A site built largely from helices, with nonpolar side chains bordered by charged ones, requires a binder to cover an oily surface while accommodating its polar rim. The site here belonged to a DUF374 domain-containing protein from Pseudomonadota. All structures and binding effects described below were computed, not measured.

Target sequence: MDELQAIESISASMRRIFEKVLVATDVKGTSGTCIYASILLQQSLDRFGGCETVVRGGDGLSDGGVRDMVGVWHGHYWVEGVTSSGTPFLADISADQFGWPSVVVLPLAEARSRYVPGNDEPCGQAVEDETRRMVQALET

Starting minibinder, 63 residues: MSEREIERRRLNFLFSYMKILIALEEISEEVKAGKASKEQQEIAEMYRKDVEESLEFIKRFIN

In silico complex, binder last:
């Protein structure tokens, strides 16, 4: 099994988990939750996939984003990484809101026709902020 | 939908999500500590059965 197929297998598992969380909390759609899906995926690939990964994203305006099936750009978060053999890749488990498959795993160069990362500092700050909110939610 | 209901759903989502992350970390630590059989723990029991069937399907909706 090549490395991207292994990453796809992990991503599919994470998508199934994410779907259960959405159902259990009655959250519809993935538009406001893609950052959490990306955090889950990044952490899983880092721990189990033998990959170096990071959450990336853009605002769908002037600072990156994802292109949907009809060419419209949206704000979104996803994961980029490098496999243990050095192959750059992109993984996204909430792409179905844009008309793509629900689990997308692509070599990074191919993904760039759909995904353009924005500035890393705002994205990294958003990830930190939402991680902090998750920790705070445990205390309630 | 009211703002209070939106906030309640957000808090439930964050709580459930964090419990999943904690469980994933526990699984990762077990795999590292046990050096369990090769390939099979890699998919570590397919994330321990999709993290124990997503924590028993999120404990009946956050009860």
């Amino acid at each position: 099994m090549d490395e991207l197929q292994a990453i796809e297998s992990i991503s599919a598992s994470m998508r199934r988990i994410f779907e259960k969380v959405l159902v259990a909390t009655d959250v519809k759609g993935t538009s406001g939750t893609c950052i959490y899906a990306s955090i889950l995926l990044q952490q899983s690939l880092d721990r189990f996939g033998g990959c170096e990964t990071v959450v990336r994203g853009g605002d769908g305006l002037s600072d990156g984003g994802v292109r949907d099936m009809v060419g419209v750009w949206h704000g979104h978060y996803w994961v980029e990484g490098v496999t243990s053999s050095g192959t750059p890749f992109l993984a996204d488990i909430s792409a179905d809101q844009f008309g793509w498959p629900s689990v997308v795993v692509l070599p990074l160069a191919e993904a760039r026709s759909r995904y353009v990362p924005g500035n890393d500092e705002p994205c990294g700050q958003a990830v930190e902020d939402e991680t902090r909110r998750m920790v705070q939610a445990l205390e309630t | 939908m009211s703002e209070r209901e939106i906030e309640r759903r957000r808090l439930n989502f964050l709580f459930s999500y964090m419990k999943i992350l904690i469980a994933l970390e526990e699984i990762s630590e077990e795999v590292k500590a046990g050096k369990a059989s090769k390939e099979q723990q890699e998919i570590a029991e397919m994330y321990r059965k999709d993290v124990e069937e997503s924590l028993e399907f999120i404990k009946r909706f956050i009860n």

The binder's first helix supplied most of the starting interface, from R9 beside target D26 to S28 beside target R47 and F48. The region after it, modelled as loop, added contacts through binder Y47, V51 and I58. Each variant was made from and compared with the reference, meaning the best design so far.

## Trial 1: E53W

Carrying E53W, the binder was predicted to bind less well than the reference. Binder E53, in the loop region, had made no steady contact with the target. The variant could not be placed reliably on the target, so contacts did not explain the cost of exchanging this charge for a bulky aromatic ring.

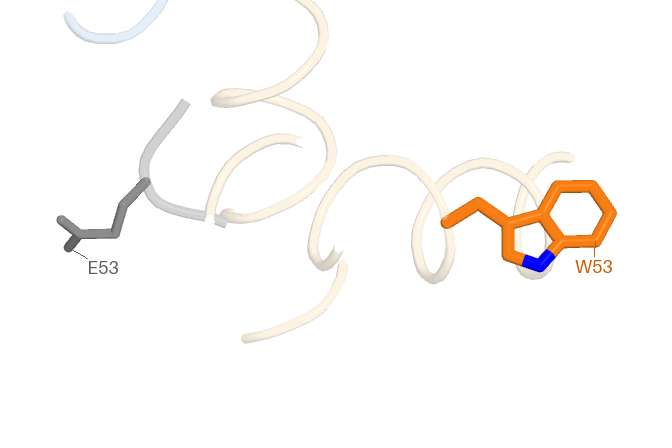
E53W laid onto the reference pose, with the old side chain gray and the new one orange; target residues, blue in close-ups, were too distant to draw. Dashes in these pictures mark polar contacts in a single prediction; only those that persist from model to model count as bonds in the text.

## Trial 2: F13W

F13W made predicted binding weaker. On the binder's first helix, F13 had been surrounded by target F18, V21, L22, T25, V27, T33 and Y36. No dependable binding arrangement emerged with tryptophan, whose larger double ring may have been too much for this mostly nonpolar pocket.

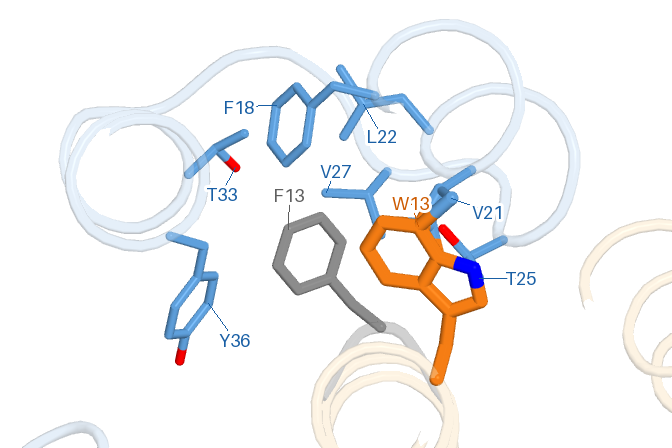
F13W among target F18, V21, L22, T25, V27, T33 and Y36.

## Trial 3: E42F and D50M

Together, E42F and D50M in the binder's loop region disfavored modelled binding. Neither acidic residue had touched the target consistently in the reference, and the variant's position on the target was uncertain. Both mutations traded charge for hydrophobic surface, but the loss could not be assigned to either one or to a particular contact.

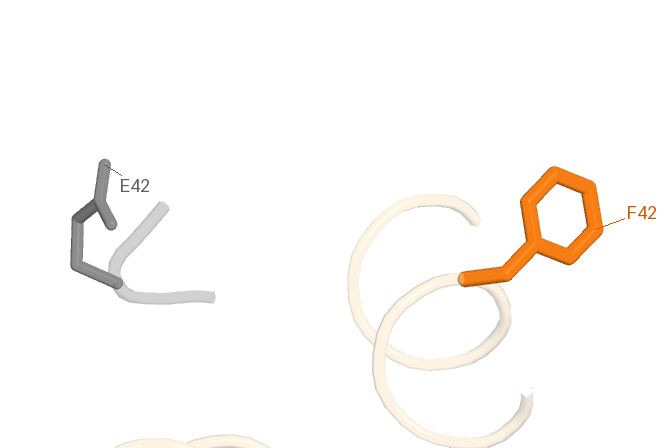
E42F laid onto the reference pose, with no target residue near enough to draw.

## Trial 4: Y17L

Introducing Y17L into the binder's first helix greatly increased its predicted affinity, and the variant became the reference. Y17 had rested against target F18, Y36, L40 and M134 and hydrogen-bonded to the backbone of Y36 and L40. Leucine kept the same nonpolar partners without those hydrogen bonds, while binder A44 gained contact with target F48.

A plausible reading was that a compact aliphatic group suited this pocket better than a ring bearing a hydroxyl. Burying a polar group strips it of water, a cost that its hydrogen bonds do not always repay.

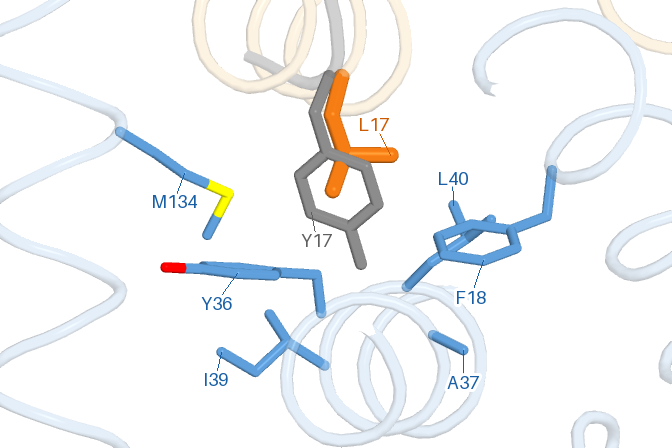
Y17L beside target F18, Y36, A37, I39, L40 and M134.

## Trial 5: F13I

When it came to F13I, computed binding got far worse. Isoleucine still reached target V21, T25, V27 and Y36 but lost the ring's contacts with F18, L22 and T33. Binder L21 also lost target M134, and new contacts from binder R9 to target V27 and binder S16 to target V21 did not compensate. With both a larger and a smaller replacement faring worse, the pocket appeared matched to the size and shape of phenylalanine.

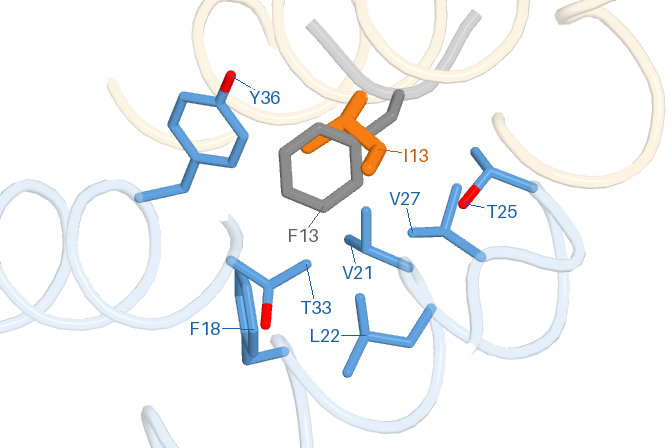
F13I surrounded by target F18, V21, L22, T25, V27, T33 and Y36.

## Trial 6: L21G and S54P

With L21G and S54P in place, the binder fell far below the reference in predicted binding. Its helical L21 had lain against target L40, Q43 and M134, and its loop residue S54 against target K20. The variant yielded no trustworthy complex. Glycine removes a packing side chain and tends to destabilize helices, whereas proline restricts the backbone, so either or both could have been responsible.

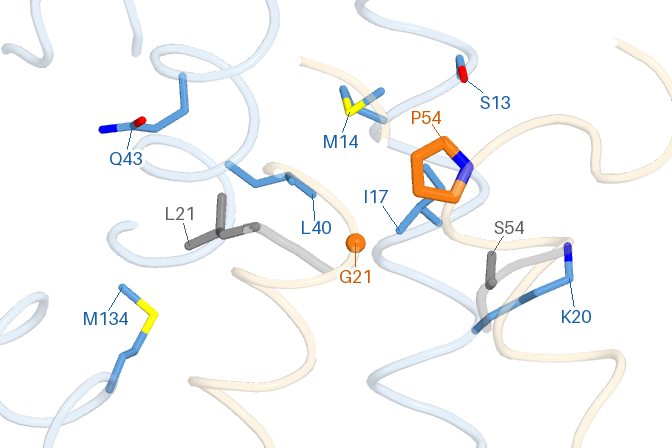
L21G and S54P laid onto the reference pose, near target residues including K20, L40, Q43 and M134.

## Trial 7: V51A

Carrying V51A, the binder was impaired in modelled binding relative to the reference. Binder V51, in the loop region, had met target I17, whereas alanine held no steady contact. Binder A44 also lost target F48, suggesting that valine's branched side chain helped seat this region on the target.

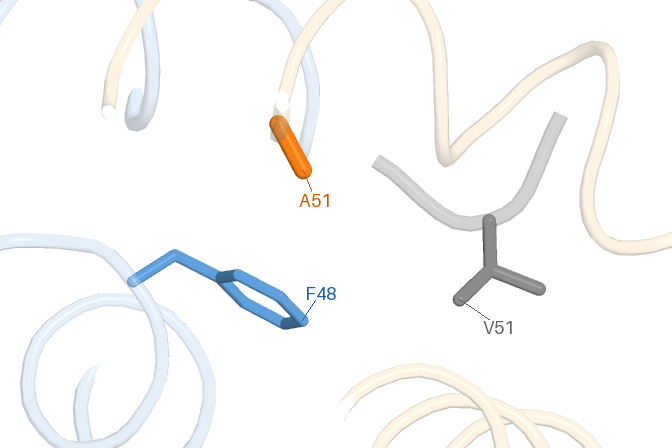
V51A with target F48, the reference binder laid onto the variant's pose.

## Trial 8: K19R

K19R made essentially no difference to predicted binding. On the binder's first helix, K19 had leaned on target L138, which arginine only grazed. The positive charge was preserved, and the diminished contact appeared to matter little. The reference kept K19.

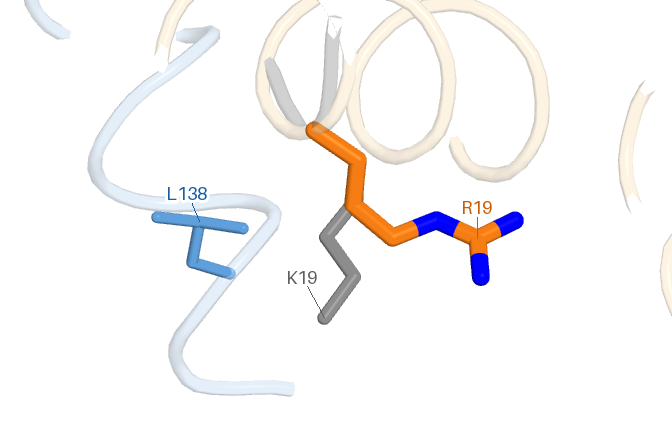
K19R next to target L138.

## Trial 9: R10I and I62L

Within the binding region, R10I and I62L together strongly disfavored computed binding. Binder R10, on the first helix, had formed a salt bridge with target E130 while lying near the like charge of target R133. Binder I62, near the chain's end, had only brushed target A24 and T25. The variant's placement was too uncertain for its contacts to be read, and the effect of neither mutation was isolated.

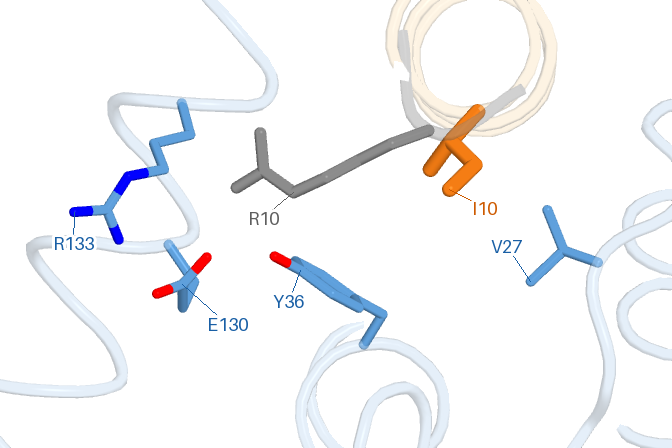
R10I laid onto the reference pose beside target V27, Y36, E130 and R133.

## Trial 10: F15R and Y47I

Introducing F15R and Y47I increased the binder's predicted affinity, and both joined Y17L in the new reference. On the first helix, F15 had contacted target A137 and L138. Arginine retained A137 and hydrogen-bonded to its backbone and to target T140. In the binder's loop region, I47 kept tyrosine's contacts with target I10, M14 and F48 but gave up S13.

Elsewhere, binder L14, E25 and I43 gained packing against target A137, R47 and A6, respectively, while binder I22 lost target L138. Arginine may have suited the polar groups at the end of the target chain, and isoleucine the nonpolar patch, but the gain could be credited only to the pair.

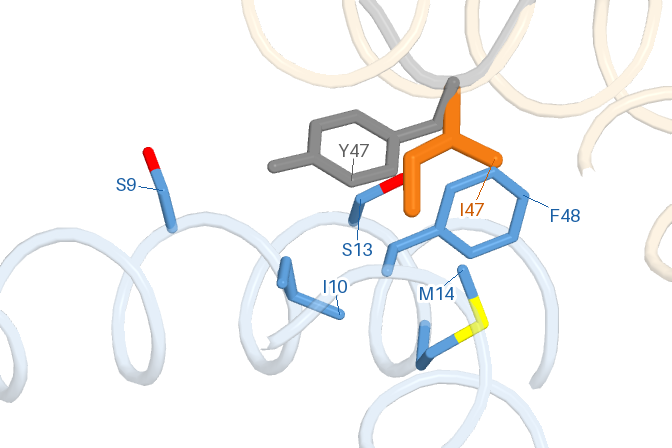
Y47I among target S9, I10, S13, M14 and F48.

## Trial 11: S16H

In the case of S16H, modelled binding stayed about where it was. Serine and histidine at this first-helix position both skimmed target V21 and T25, so the added ring apparently found little to engage. Binder R15 gained target L138, while binder L14 and I62 lost target A137 and T25, respectively. The mutation was not retained.

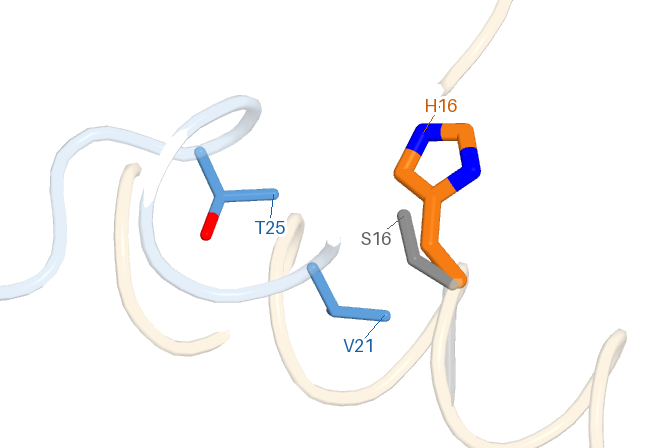
S16H near target V21 and T25.

## Trial 12: S28W

With S28W in place, the binder roughly matched the reference in predicted binding. Late in the first helix, tryptophan lay against target R47 and F48, as serine had, but binder L24 lost its contact with F48. The extra bulk may simply have redistributed the packing, and the reference was unchanged.

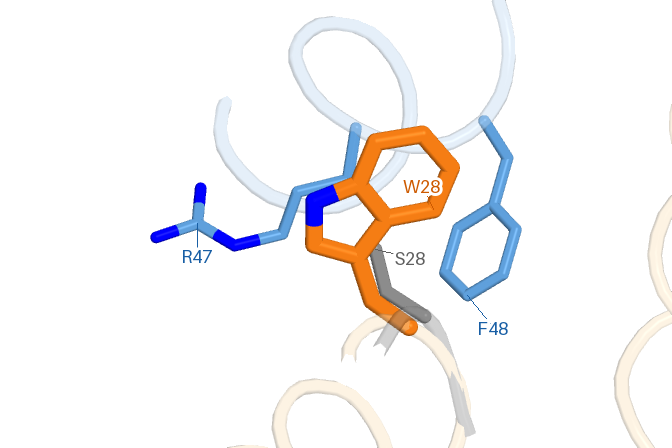
S28W against target R47 and F48.

## Trial 13: R15L and D50S

Carrying R15L and D50S, the binder was about level with the reference in computed binding, and neither mutation was kept. Leucine replaced arginine's hydrogen bonds with nonpolar contact across target A137 and L138. Binder D50 had by now acquired a hydrogen bond to target S13 and a salt bridge with target R16, whereas serine scarcely reached target S13 and I17.

Binder I22 regained target L138 as binder K19 lost it, and binder L14 lost target A137. The polar links seemed dispensable in this combination, although opposing effects of the two mutations could have cancelled.

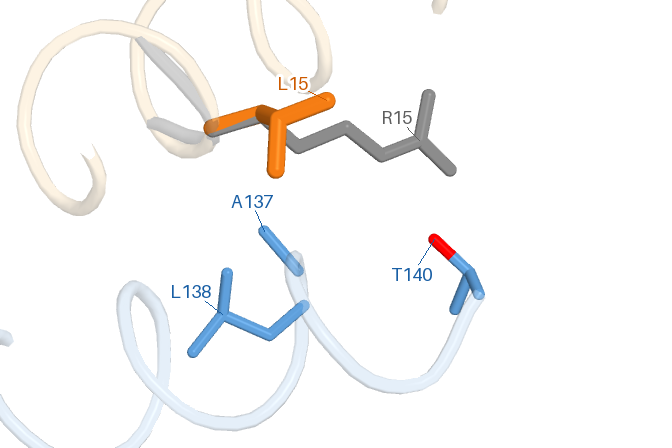
R15L beside target A137, L138 and T140.

## Trial 14: K35R

K35R made predicted binding neither appreciably stronger nor weaker. Neither side chain at this binder loop position engaged the target steadily, and both were positively charged, consistent with a neutral exchange. Lysine remained in the reference.

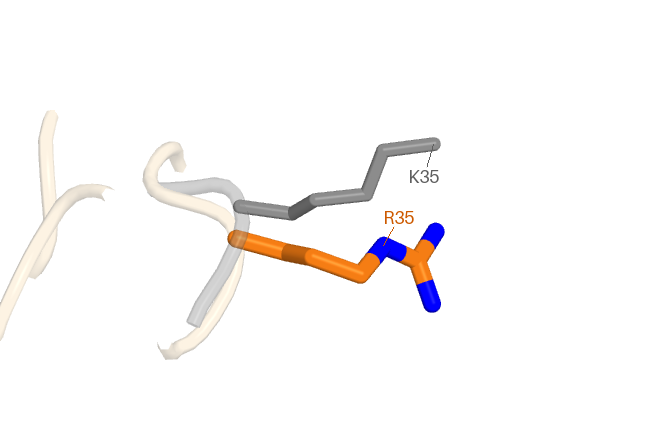
K35R, with no target residue within drawing distance.

## Trial 15: R10Q

R10Q, within the binding helix, had a broadly neutral influence on modelled binding and was not carried forward. Arginine had hydrogen-bonded to target Y36 and paired with target E130, while glutamine made only glancing contact with target Y36 and R133. Binder R15 gained a hydrogen bond to the backbone of target T140.

Relief of repulsion from target R133 may have offset the lost bonds. The result also suggested that losing the salt bridge was not enough to explain the drop with R10I and I62L.

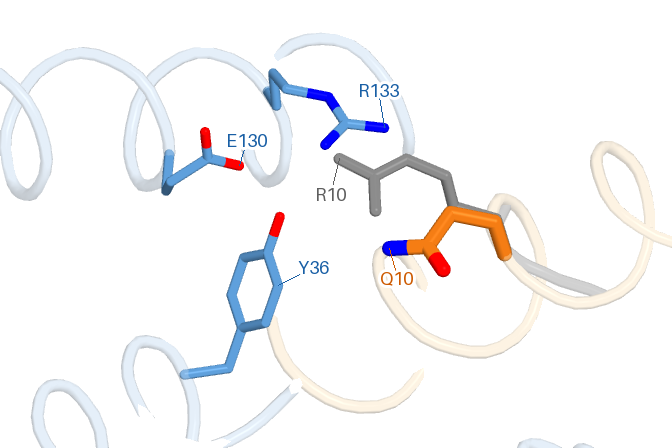
R10Q near target Y36, E130 and R133.

## Trial 16: E25A

Introducing E25A into the first helix left predicted affinity essentially unchanged, and the reference stood. Binder E25 had rested on target R47, though without the salt bridge seen in the starting design. Alanine hardly reached that arginine, implying that the contact contributed little.

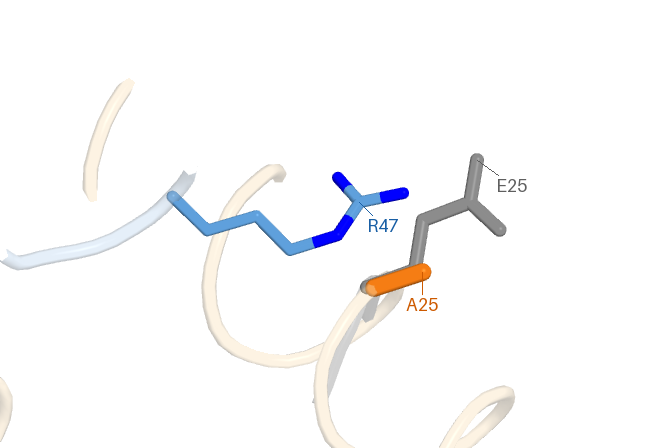
E25A beside target R47.

## The best design and what the predictions favored

The best design carried F15R, Y17L and Y47I. It was predicted to bind far better than the starting design, and its interface was modelled with confidence.

Final sequence: MSEREIERRRLNFLRSLMKILIALEEISEEVKAGKASKEQQEIAEMIRKDVEESLEFIKRFIN

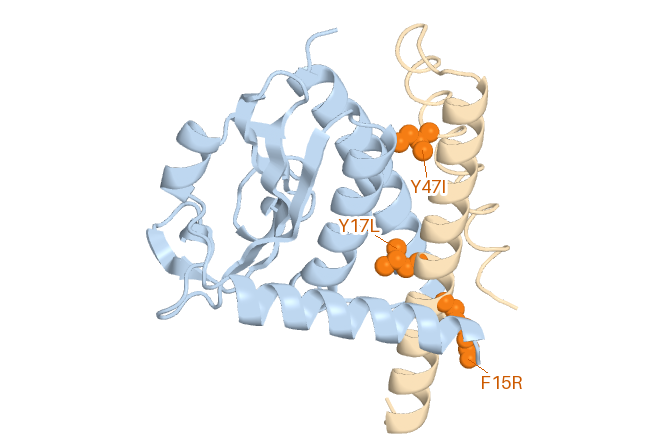
The final complex, with the target pale blue, the binder pale orange and the side chains changed by F15R, Y17L and Y47I as orange spheres.

The predictions favored a closely fitted nonpolar face on the binder's first helix. The clearest preferences were phenylalanine at position 13, in the pocket lined by target F18, L22 and Y36, and leucine over tyrosine at 17, against target L40 and M134. Binder L14, M18 and L21 extended this face, although none was varied alone. In the loop region, valine was preferred to alanine at 51, against target I17. Isoleucine at 47, against target I10, M14 and F48, was favored jointly with arginine at 15.

The rim was more permissive: the binder tolerated R10Q, S16H, K19R, E25A and S28W without a clear predicted gain. The changes to avoid were tryptophan or isoleucine at binder position 13, alanine at 51 and tryptophan at 53, along with the pairs E42F with D50M, L21G with S54P, and R10I with I62L. Overall, the predictions favored hydrophobic side chains sized to the target's pockets, with polar residues retained where the binder made no steady contact.